The target is a DUF2116 family Zn-ribbon domain-containing protein from Bacteroidota.

Target sequence: MVNIKKMDRKRCIECTEPIYGRSDKKFCNDSCRNAYNNKLNSTNYNILRDINNHLRRNRRILQELLGEEKMTKVKRHKLMKFGYSFQYHTHNLTTAKGHDYTFCYEYGFLEIEEDLFLIVKSKDKKEQPKEKNIAIEKNGEQEPH

Starting minibinder sequence: MKFKLSKKQRKEVMAKAFRKLGFMDYESEEDFNNKTNELLIEATAEIAGVPVEEVREEPNIALYLYKDQIANAQ

Predicted starting complex, target first:
């Protein structure tokens, strides 16, 4: 009985009980193997669901902040107050003018100044945001067109 | 895992897959998640230069691809 725990016996990946038999065995039985594989698939699915839920929440926040306007300016802290999570986006888009937008589905934003964001909606799934009405105030005096 | 992606490549996979995701329709949340998983697998195979079936062998592909964004949230 002494040193039985010092035996370097492999343990089942699923149930963590010692494995008896061939040295390359990873599971106690087919039931443990199947349970482990089912957990792996469920874990991946749960991660995807979590990511998509964050993306959908971010989309909803941008949609609410934009309302019926074509574009609107908001401060970073307002986005954060609404619960916007900057870690989650569906894609980035660089326009012909060189502006880098970040999108959650059809809603997106461009940082136009430090901590100031322009929120927009894409009118077509493949269409870039319309930029000819953007008023950028970094230089103090900027006339909209 | 039979392939490795750099941080830049993982970002490229995410951008490629999620760009398509933003323009898709789906019938249920499970359908949406399955389509998302397929888009990630396809983009990974293309960027890693391996067959799609090799990517399908990776458990938790989304966790692998997204690990840098999760780590930066702290």
């Amino acid at each position: 009985m002494v040193n039985i725990k010092k035996m370097d016996r492999k343990r089942c990946i699923e149930c963590t009980e010692p494995i008896y038999g061939r040295s390359d065995k990873k599971f106690c039985n087919d039931s443990c193997r199947n349970a482990y594989n089912n957990k792996l698939n469920s874990t991946n699915y749960n991660i995807l669901r979590d990511i998509n839920n964050h993306l959908r929440r971010n989309r909803r926040i941008l949609q609410e902040l934009l309302g019926e306007e074509k574009m609107t300016k908001v401060k970073r802290h307002k986005l954060m107050k609404f619960g916007y999570s900057f870690q989650y986006h569906t894609h980035n888009l660089t326009t012909a003018k060189g502006h880098d937008y970040t999108f959650c589905y059809e809603y997106g934003f461009l940082e136009i100044e430090e901590d100031l964001f322009l929120i927009v909606k894409s009118k077509d799934k493949k269409e870039q945001p319309k930029e000819k009405n953007i008023a950028i105030e970094k230089n103090g005096e900027q006339e909209p067109h | 895992m039979k392939f490795k992606l750099s941080k830049k490549q993982r970002k490229e996979v995410m951008a490629k897959a999620f760009r398509k995701l933003g323009f898709m329709d789906y019938e249920s949340e499970e359908d949406f998640n399955n389509k998302t998983n397929e888009l990630l697998i396809e983009a990974t195979a293309e960027i890693a230069g391996v067959p799609v079936e090799e990517v399908r062998e990776e458990p938790n592909i989304a966790l692998y691809l997204y690990k840098d964004q999760i780590a930066n949230a702290q």

All structures and effects on binding described here come from computation, not from measurement.

What does Phe32→Tyr, in the binder's second helix, do to the starting design?

Prediction: The modelled interaction stays about as strong. Phe32 rests against the target's Asn52, Arg56 and Tyr105. Tyrosine keeps Asn52 and hydrogen-bonds to Tyr105 but gives up Arg56, so gain and loss may cancel. The starting design remains the current lead.

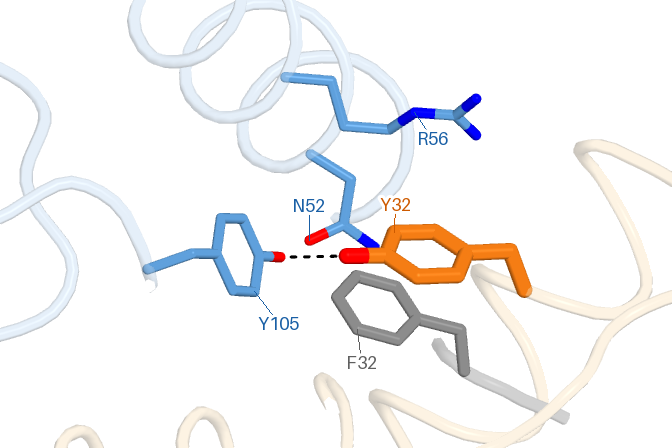
Phe32→Tyr, with the old side chain in gray, the new one in orange, and the target's Asn52, Arg56 and Tyr105 in blue. Only one of the repeated predictions is pictured each time, with dashes for its possible hydrogen bonds; some don't hold up in repeat predictions, and the text doesn't count them.

How does Asn33→Met, one position along the helix, fare?

Prediction: It is expected neither to help nor to hurt. Asn33 touches the target's Tyr45 and hydrogen-bonds to its Asn52. Methionine keeps Tyr45 and exchanges the hydrogen bond for contact with the target's Arg49, apparently an even trade.

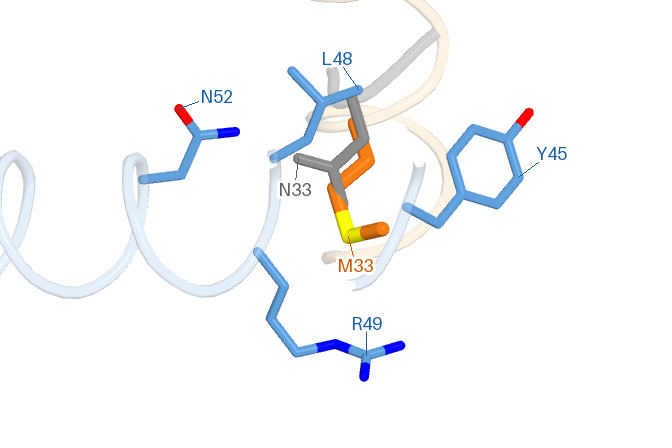
Asn33→Met beside the target's Tyr45, Leu48, Arg49 and Asn52.

What comes of Glu30→Leu in the same helix?

Prediction: Predicted affinity is essentially unchanged. Glu30 has no lasting partner, whereas leucine reaches the target's Tyr45. An added hydrophobic contact is not automatically a gain, and the substitution is left behind.

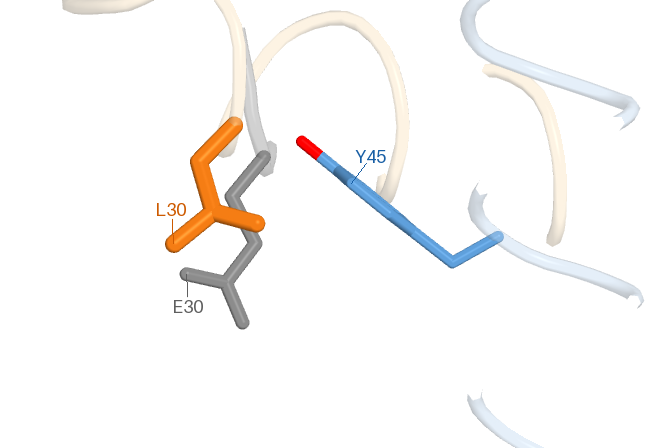
Glu30→Leu near the target's Tyr45.

And Leu63→Tyr, in the binder's fourth helix?

Prediction: The variant is level with the current lead in silico. Either side chain lies against the target's Ile47, and the larger ring finds no new partner.

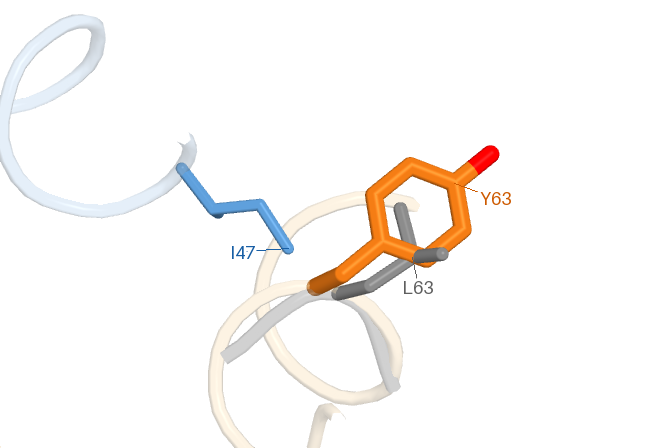
Leu63→Tyr by the target's Ile47, with the old binder overlaid on the new pose.

What is the effect of Phe18→Ile in the binder's first helix?

Prediction: Predicted affinity decreases. Phe18 sits against the target's Leu55 and Thr90, and with isoleucine the binder cannot be placed reliably. A shorter, branched side chain may be a poor stand-in for the flat ring.

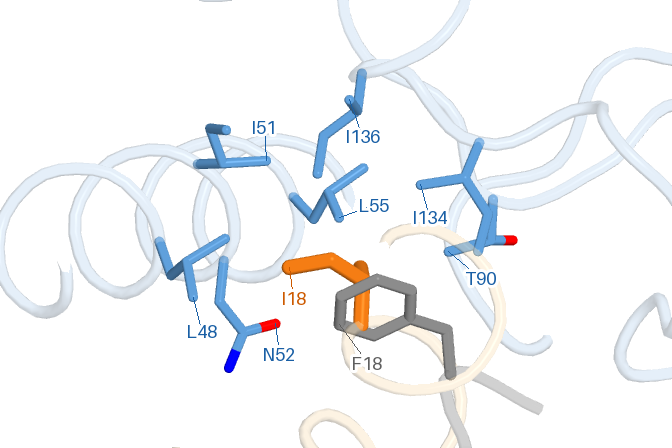
Phe18→Ile among target residues including Ile51, Leu55 and Thr90.

How does Phe18→Glu compare with the current lead?

Prediction: It underperforms in silico. A negative charge replaces the ring that meets the target's Leu55 and Thr90, and no dependable binding arrangement emerges. The cost of burying a charge is a plausible cause.

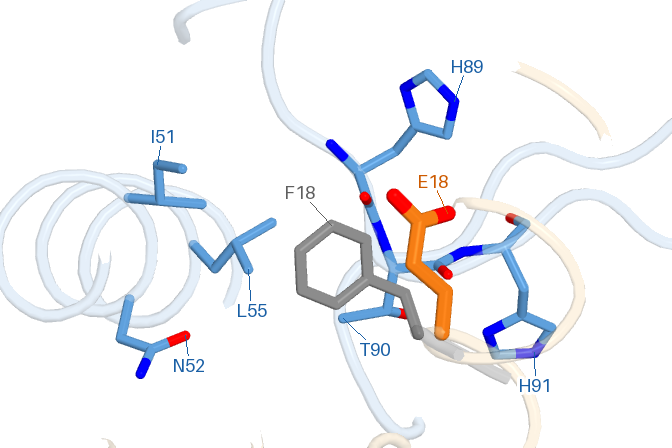
Phe18→Glu overlaid on the earlier pose, near the target's Leu55, Thr90 and His91.

What about the opposite charge, Phe18→Lys?

Prediction: This substitution is predicted to destabilize the complex. The binder's placement is again uncertain, leaving no new contacts to interpret. Together, these variants suggest that the site prefers an aromatic ring to either charge or to a smaller hydrophobic group. Phe18 stays.

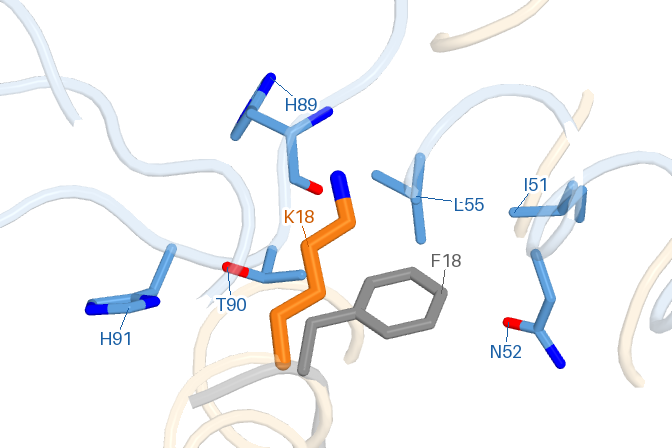
Lysine replacing the binder's Phe18, set into the earlier pose by the target's Leu55, Thr90 and His91.

What follows from Thr36→Leu in the binder's second helix?

Prediction: The variant performs much like the current lead in silico, though with some doubt. Thr36 only grazes the target's Leu48 and Asn52, and the leucine variant has no trustworthy pose, so contacts cannot explain the result.

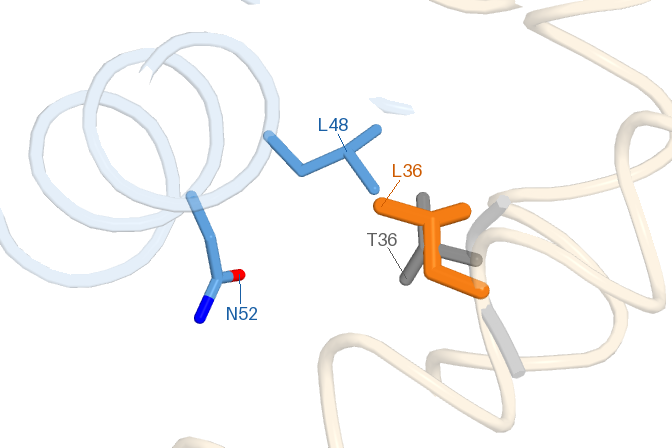
Thr36→Leu next to the target's Leu48 and Asn52.

How does the binder respond to a larger ring, Phe32→Trp?

Prediction: Predicted affinity holds steady. Tryptophan retains the target's Asn52 but not Arg56 or Tyr105. Given the tyrosine result, this position seems tolerant of different aromatic side chains, and the starting design is still the current lead.

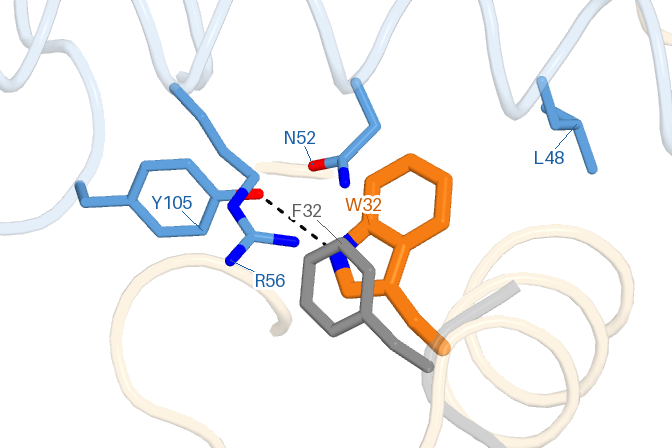
Phe32→Trp with the target's Leu48, Asn52, Arg56 and Tyr105.

What happens with Met24→Asp, in the loop between the binder's first two helices?

Prediction: The modelled interaction gets much stronger, and this variant becomes the current lead. Neither residue makes persistent contact with the target, so direct contacts do not explain the gain. Aspartate might suit an exposed loop better or favor a useful loop shape, but that is conjecture.

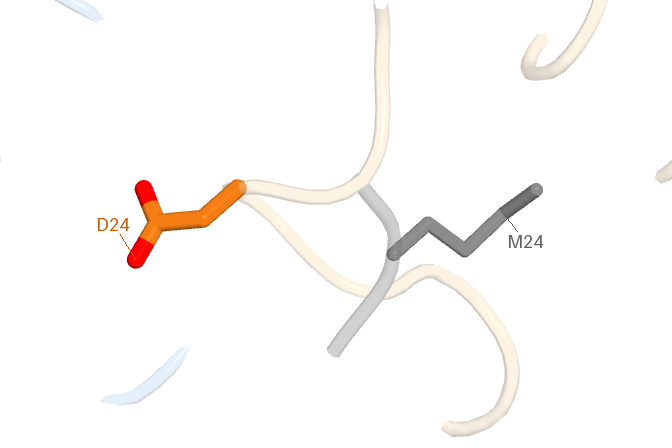
Met24→Asp, with the old binder overlaid on the new pose and no target residue near enough to draw.

With Asp24 in place, what does Asn33→Asp do?

Prediction: Predicted affinity increases sharply, and the substitution joins Asp24 in the current lead. Asn33 hydrogen-bonds to the target's Asn52. Aspartate stays against that residue and forms a salt bridge with Arg56, a turn along the same target helix. Since the side chains are almost the same size, the new charge pairing is the likely reason.

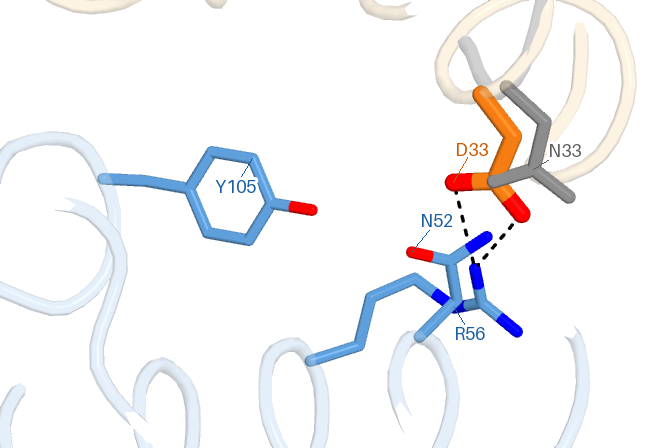
Asn33→Asp by the target's Asn52, Arg56 and Tyr105, with the old binder overlaid on the new pose.

How does Phe18→Ile fare in a binder carrying both aspartates?

Prediction: It underperforms the current lead by a wide margin in silico. Phe18 now lies against the target's Thr90, His91 and Tyr105, and so does isoleucine. The partners alone do not explain the loss, though a broad ring probably fits this partly aromatic patch more closely.

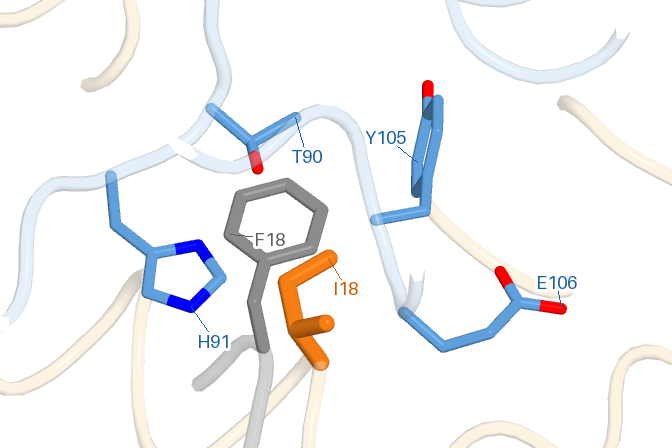
Phe18→Ile amid the target's Thr90, His91, Tyr105 and Glu106.

What does a round with Ala15→Gln, in the binder's first helix, show?

Prediction: The modelled interaction is about the same, and alanine is kept. Ala15 just brushes the target's His91 and Asn92, while glutamine hydrogen-bonds to the Asn92 backbone. That bond may only repay the cost of taking a polar group out of water.

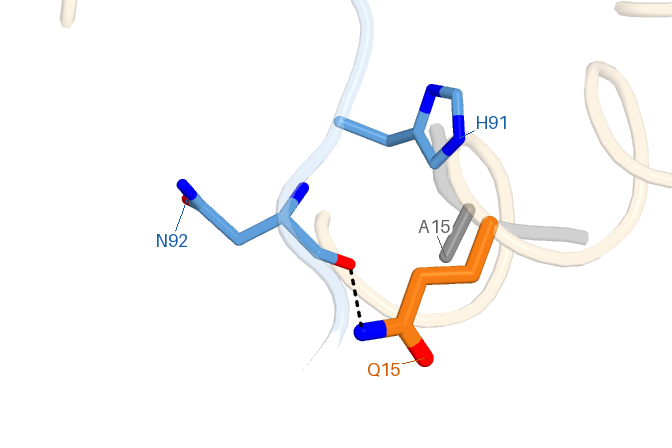
Ala15→Gln alongside the target's His91 and Asn92.

And Phe23→Ala, in the binder's loop?

Prediction: The substitution is expected to hurt. Phe23 leans on the target's Glu106, whereas alanine keeps no regular contact. The ring may add interface surface or support the loop, and it stays in the current lead.

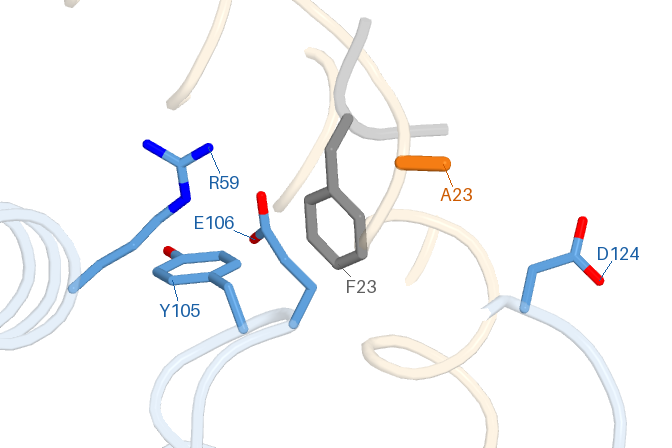
Phe23→Ala with the target's Arg59, Tyr105, Glu106 and Asp124.

What does Leu63→Tyr do when made in the current lead?

Prediction: The modelled interaction gets much weaker. Leu63 now nestles among the target's Asn44, Ile47 and Leu48, and tyrosine keeps only Asn44. Elsewhere, the binder's Met14, Tyr66 and Ala73 lose the target's Thr90, Leu55 and Gln87, respectively, although the binder's Asp33 gains a hydrogen bond to the target's Asn52. The same substitution is neutral in the starting design, which suggests that this position now has less room for a bulky ring.

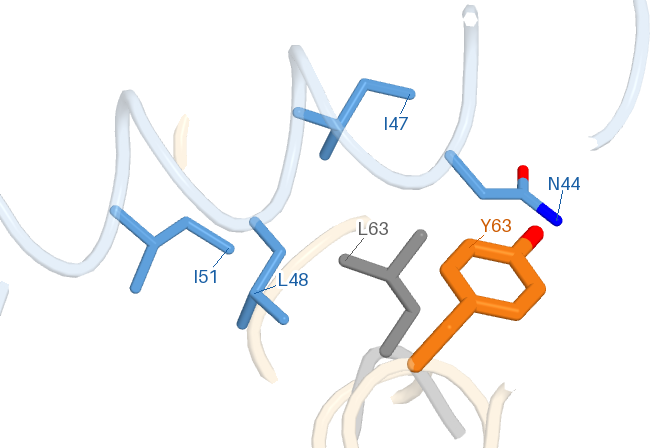
Leu63→Tyr against the target's Asn44, Ile47, Leu48 and Ile51.

How does Ala62→Ile, at the neighboring binder position, turn out?

Prediction: It is predicted to stabilize the complex and is carried into the current lead. Both residues touch the target's Leu48, but isoleucine offers more hydrophobic surface. The binder also resettles: its Gln69 and Asn72 gain hydrogen bonds to the target backbone at Thr90 and Gln87, respectively. Its Met14 moves from the target's Thr90 to His91, and its Ala73 leaves Gln87. The benefit could come from local packing, the new seating or both.

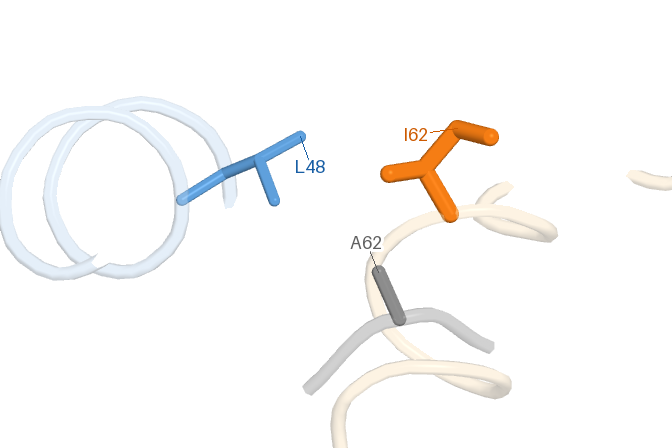
Ala62→Ile facing the target's Leu48.

What is the result of Glu29→Leu in the binder's second helix?

Prediction: Predicted affinity decreases steeply. Glu29 lies along the target's Arg56 and forms a salt bridge with it, while leucine hardly reaches it. As the binder shifts, its Met14, Leu21 and Phe32 lose the target's His91, Glu106 and Arg56, respectively. Its Phe23 picks up the target's Tyr105 and Glu106, and its Ile70 the target's Tyr88, but these contacts seem unable to replace the charge pair.

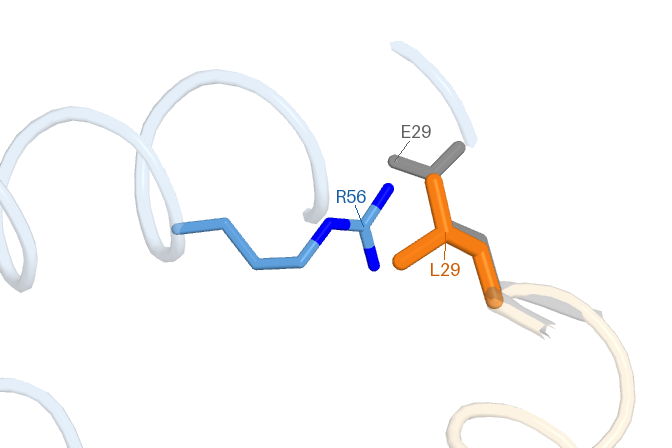
Glu29→Leu by the target's Arg56, with the old binder overlaid on the new pose.

What about a charge reversal in the binder's loop, Arg19→Asp?

Prediction: The variant underperforms in silico. Arg19 makes a backbone hydrogen bond with the target's Ser122, and aspartate instead forms a salt bridge with its Lys125. The binder moves, its Met14 switching from the target's His91 to Thr90 and its Phe23 meeting Glu106. Meanwhile, its Gln69 loses the hydrogen bond to the target's Thr90, and its Ile70 parts from Ile47. The new salt bridge apparently does not pay for the rearrangement.

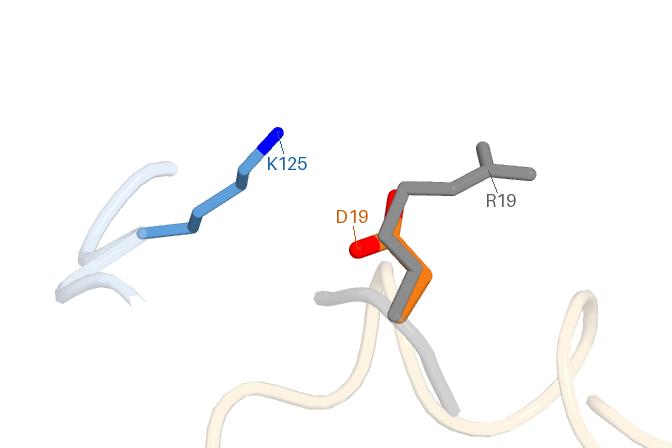
Arg19→Asp near the target's Lys125, with the old binder overlaid on the new pose.

How does a round with Asp33→Tyr, in the binder's second helix, go?

Prediction: The substitution is expected to hurt badly. Tyrosine still touches the target's Asn52 but loses both the packing and the salt bridge with Arg56. The pose changes, separating the binder's Met14, Leu21 and Phe32 from the target's His91, Glu106 and Arg56, respectively. Alongside the asparagine and methionine results, this points to negative charge, more than bulk, as what matters here.

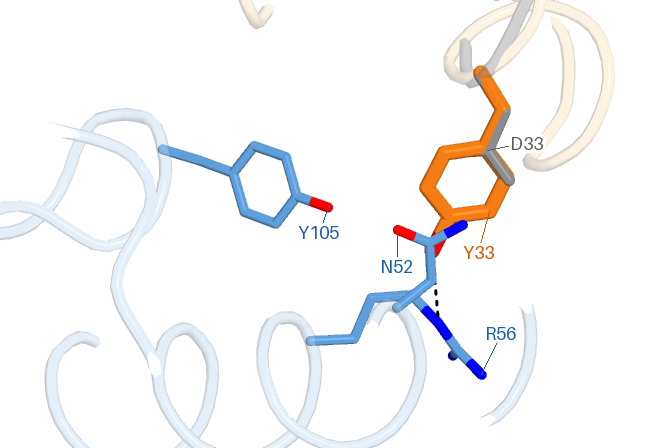
Asp33→Tyr with the target's Asn52, Arg56 and Tyr105, the old binder overlaid on the new pose.

The best design of the series combines Met24→Asp, Asn33→Asp and Ala62→Ile. It far outperforms the starting design in silico, and its interface is predicted with confidence.

Final sequence: MKFKLSKKQRKEVMAKAFRKLGFDDYESEEDFDNKTNELLIEATAEIAGVPVEEVREEPNIILYLYKDQIANAQ

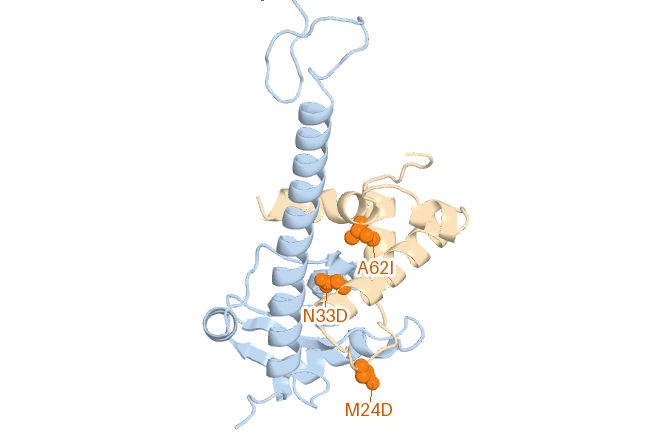
The whole final complex, with the target in pale blue, the binder in pale orange and the side chains that differ from the start as orange spheres.

For this target, the predictions favor acidic side chains at binder positions 29 and 33, both paired with the target's Arg56. They also favor phenylalanine at 18, against the target's Thr90 and Tyr105. Nearby, the binder's Phe32 meets the target's Arg56, Arg59 and Tyr105, and other aromatic residues are tolerated there, at least in the starting design.

On the binder's fourth helix, the preference is for aliphatic side chains at 62 and 63: isoleucine against the target's Leu48 and leucine by its Asn44. The binder's Tyr66 and Ile70 extend this patch to the target's Leu55 and Ile47, and its Gln69 and Asn72 hydrogen-bond to the target backbone, though no round varies these positions. In the binder's loop, the predictions favor Arg19, Phe23 and Asp24, even though the latter two lack steady target contacts in the final model.

The changes to avoid, by these predictions, are removing either acid facing Arg56, putting isoleucine or a charge at 18, trimming 23 to alanine, reversing the charge at 19, and placing tyrosine at 63 once Asp24 and Asp33 are present. A new contact alone is no assurance of higher predicted affinity, so each substitution is best judged by what happens across the whole interface.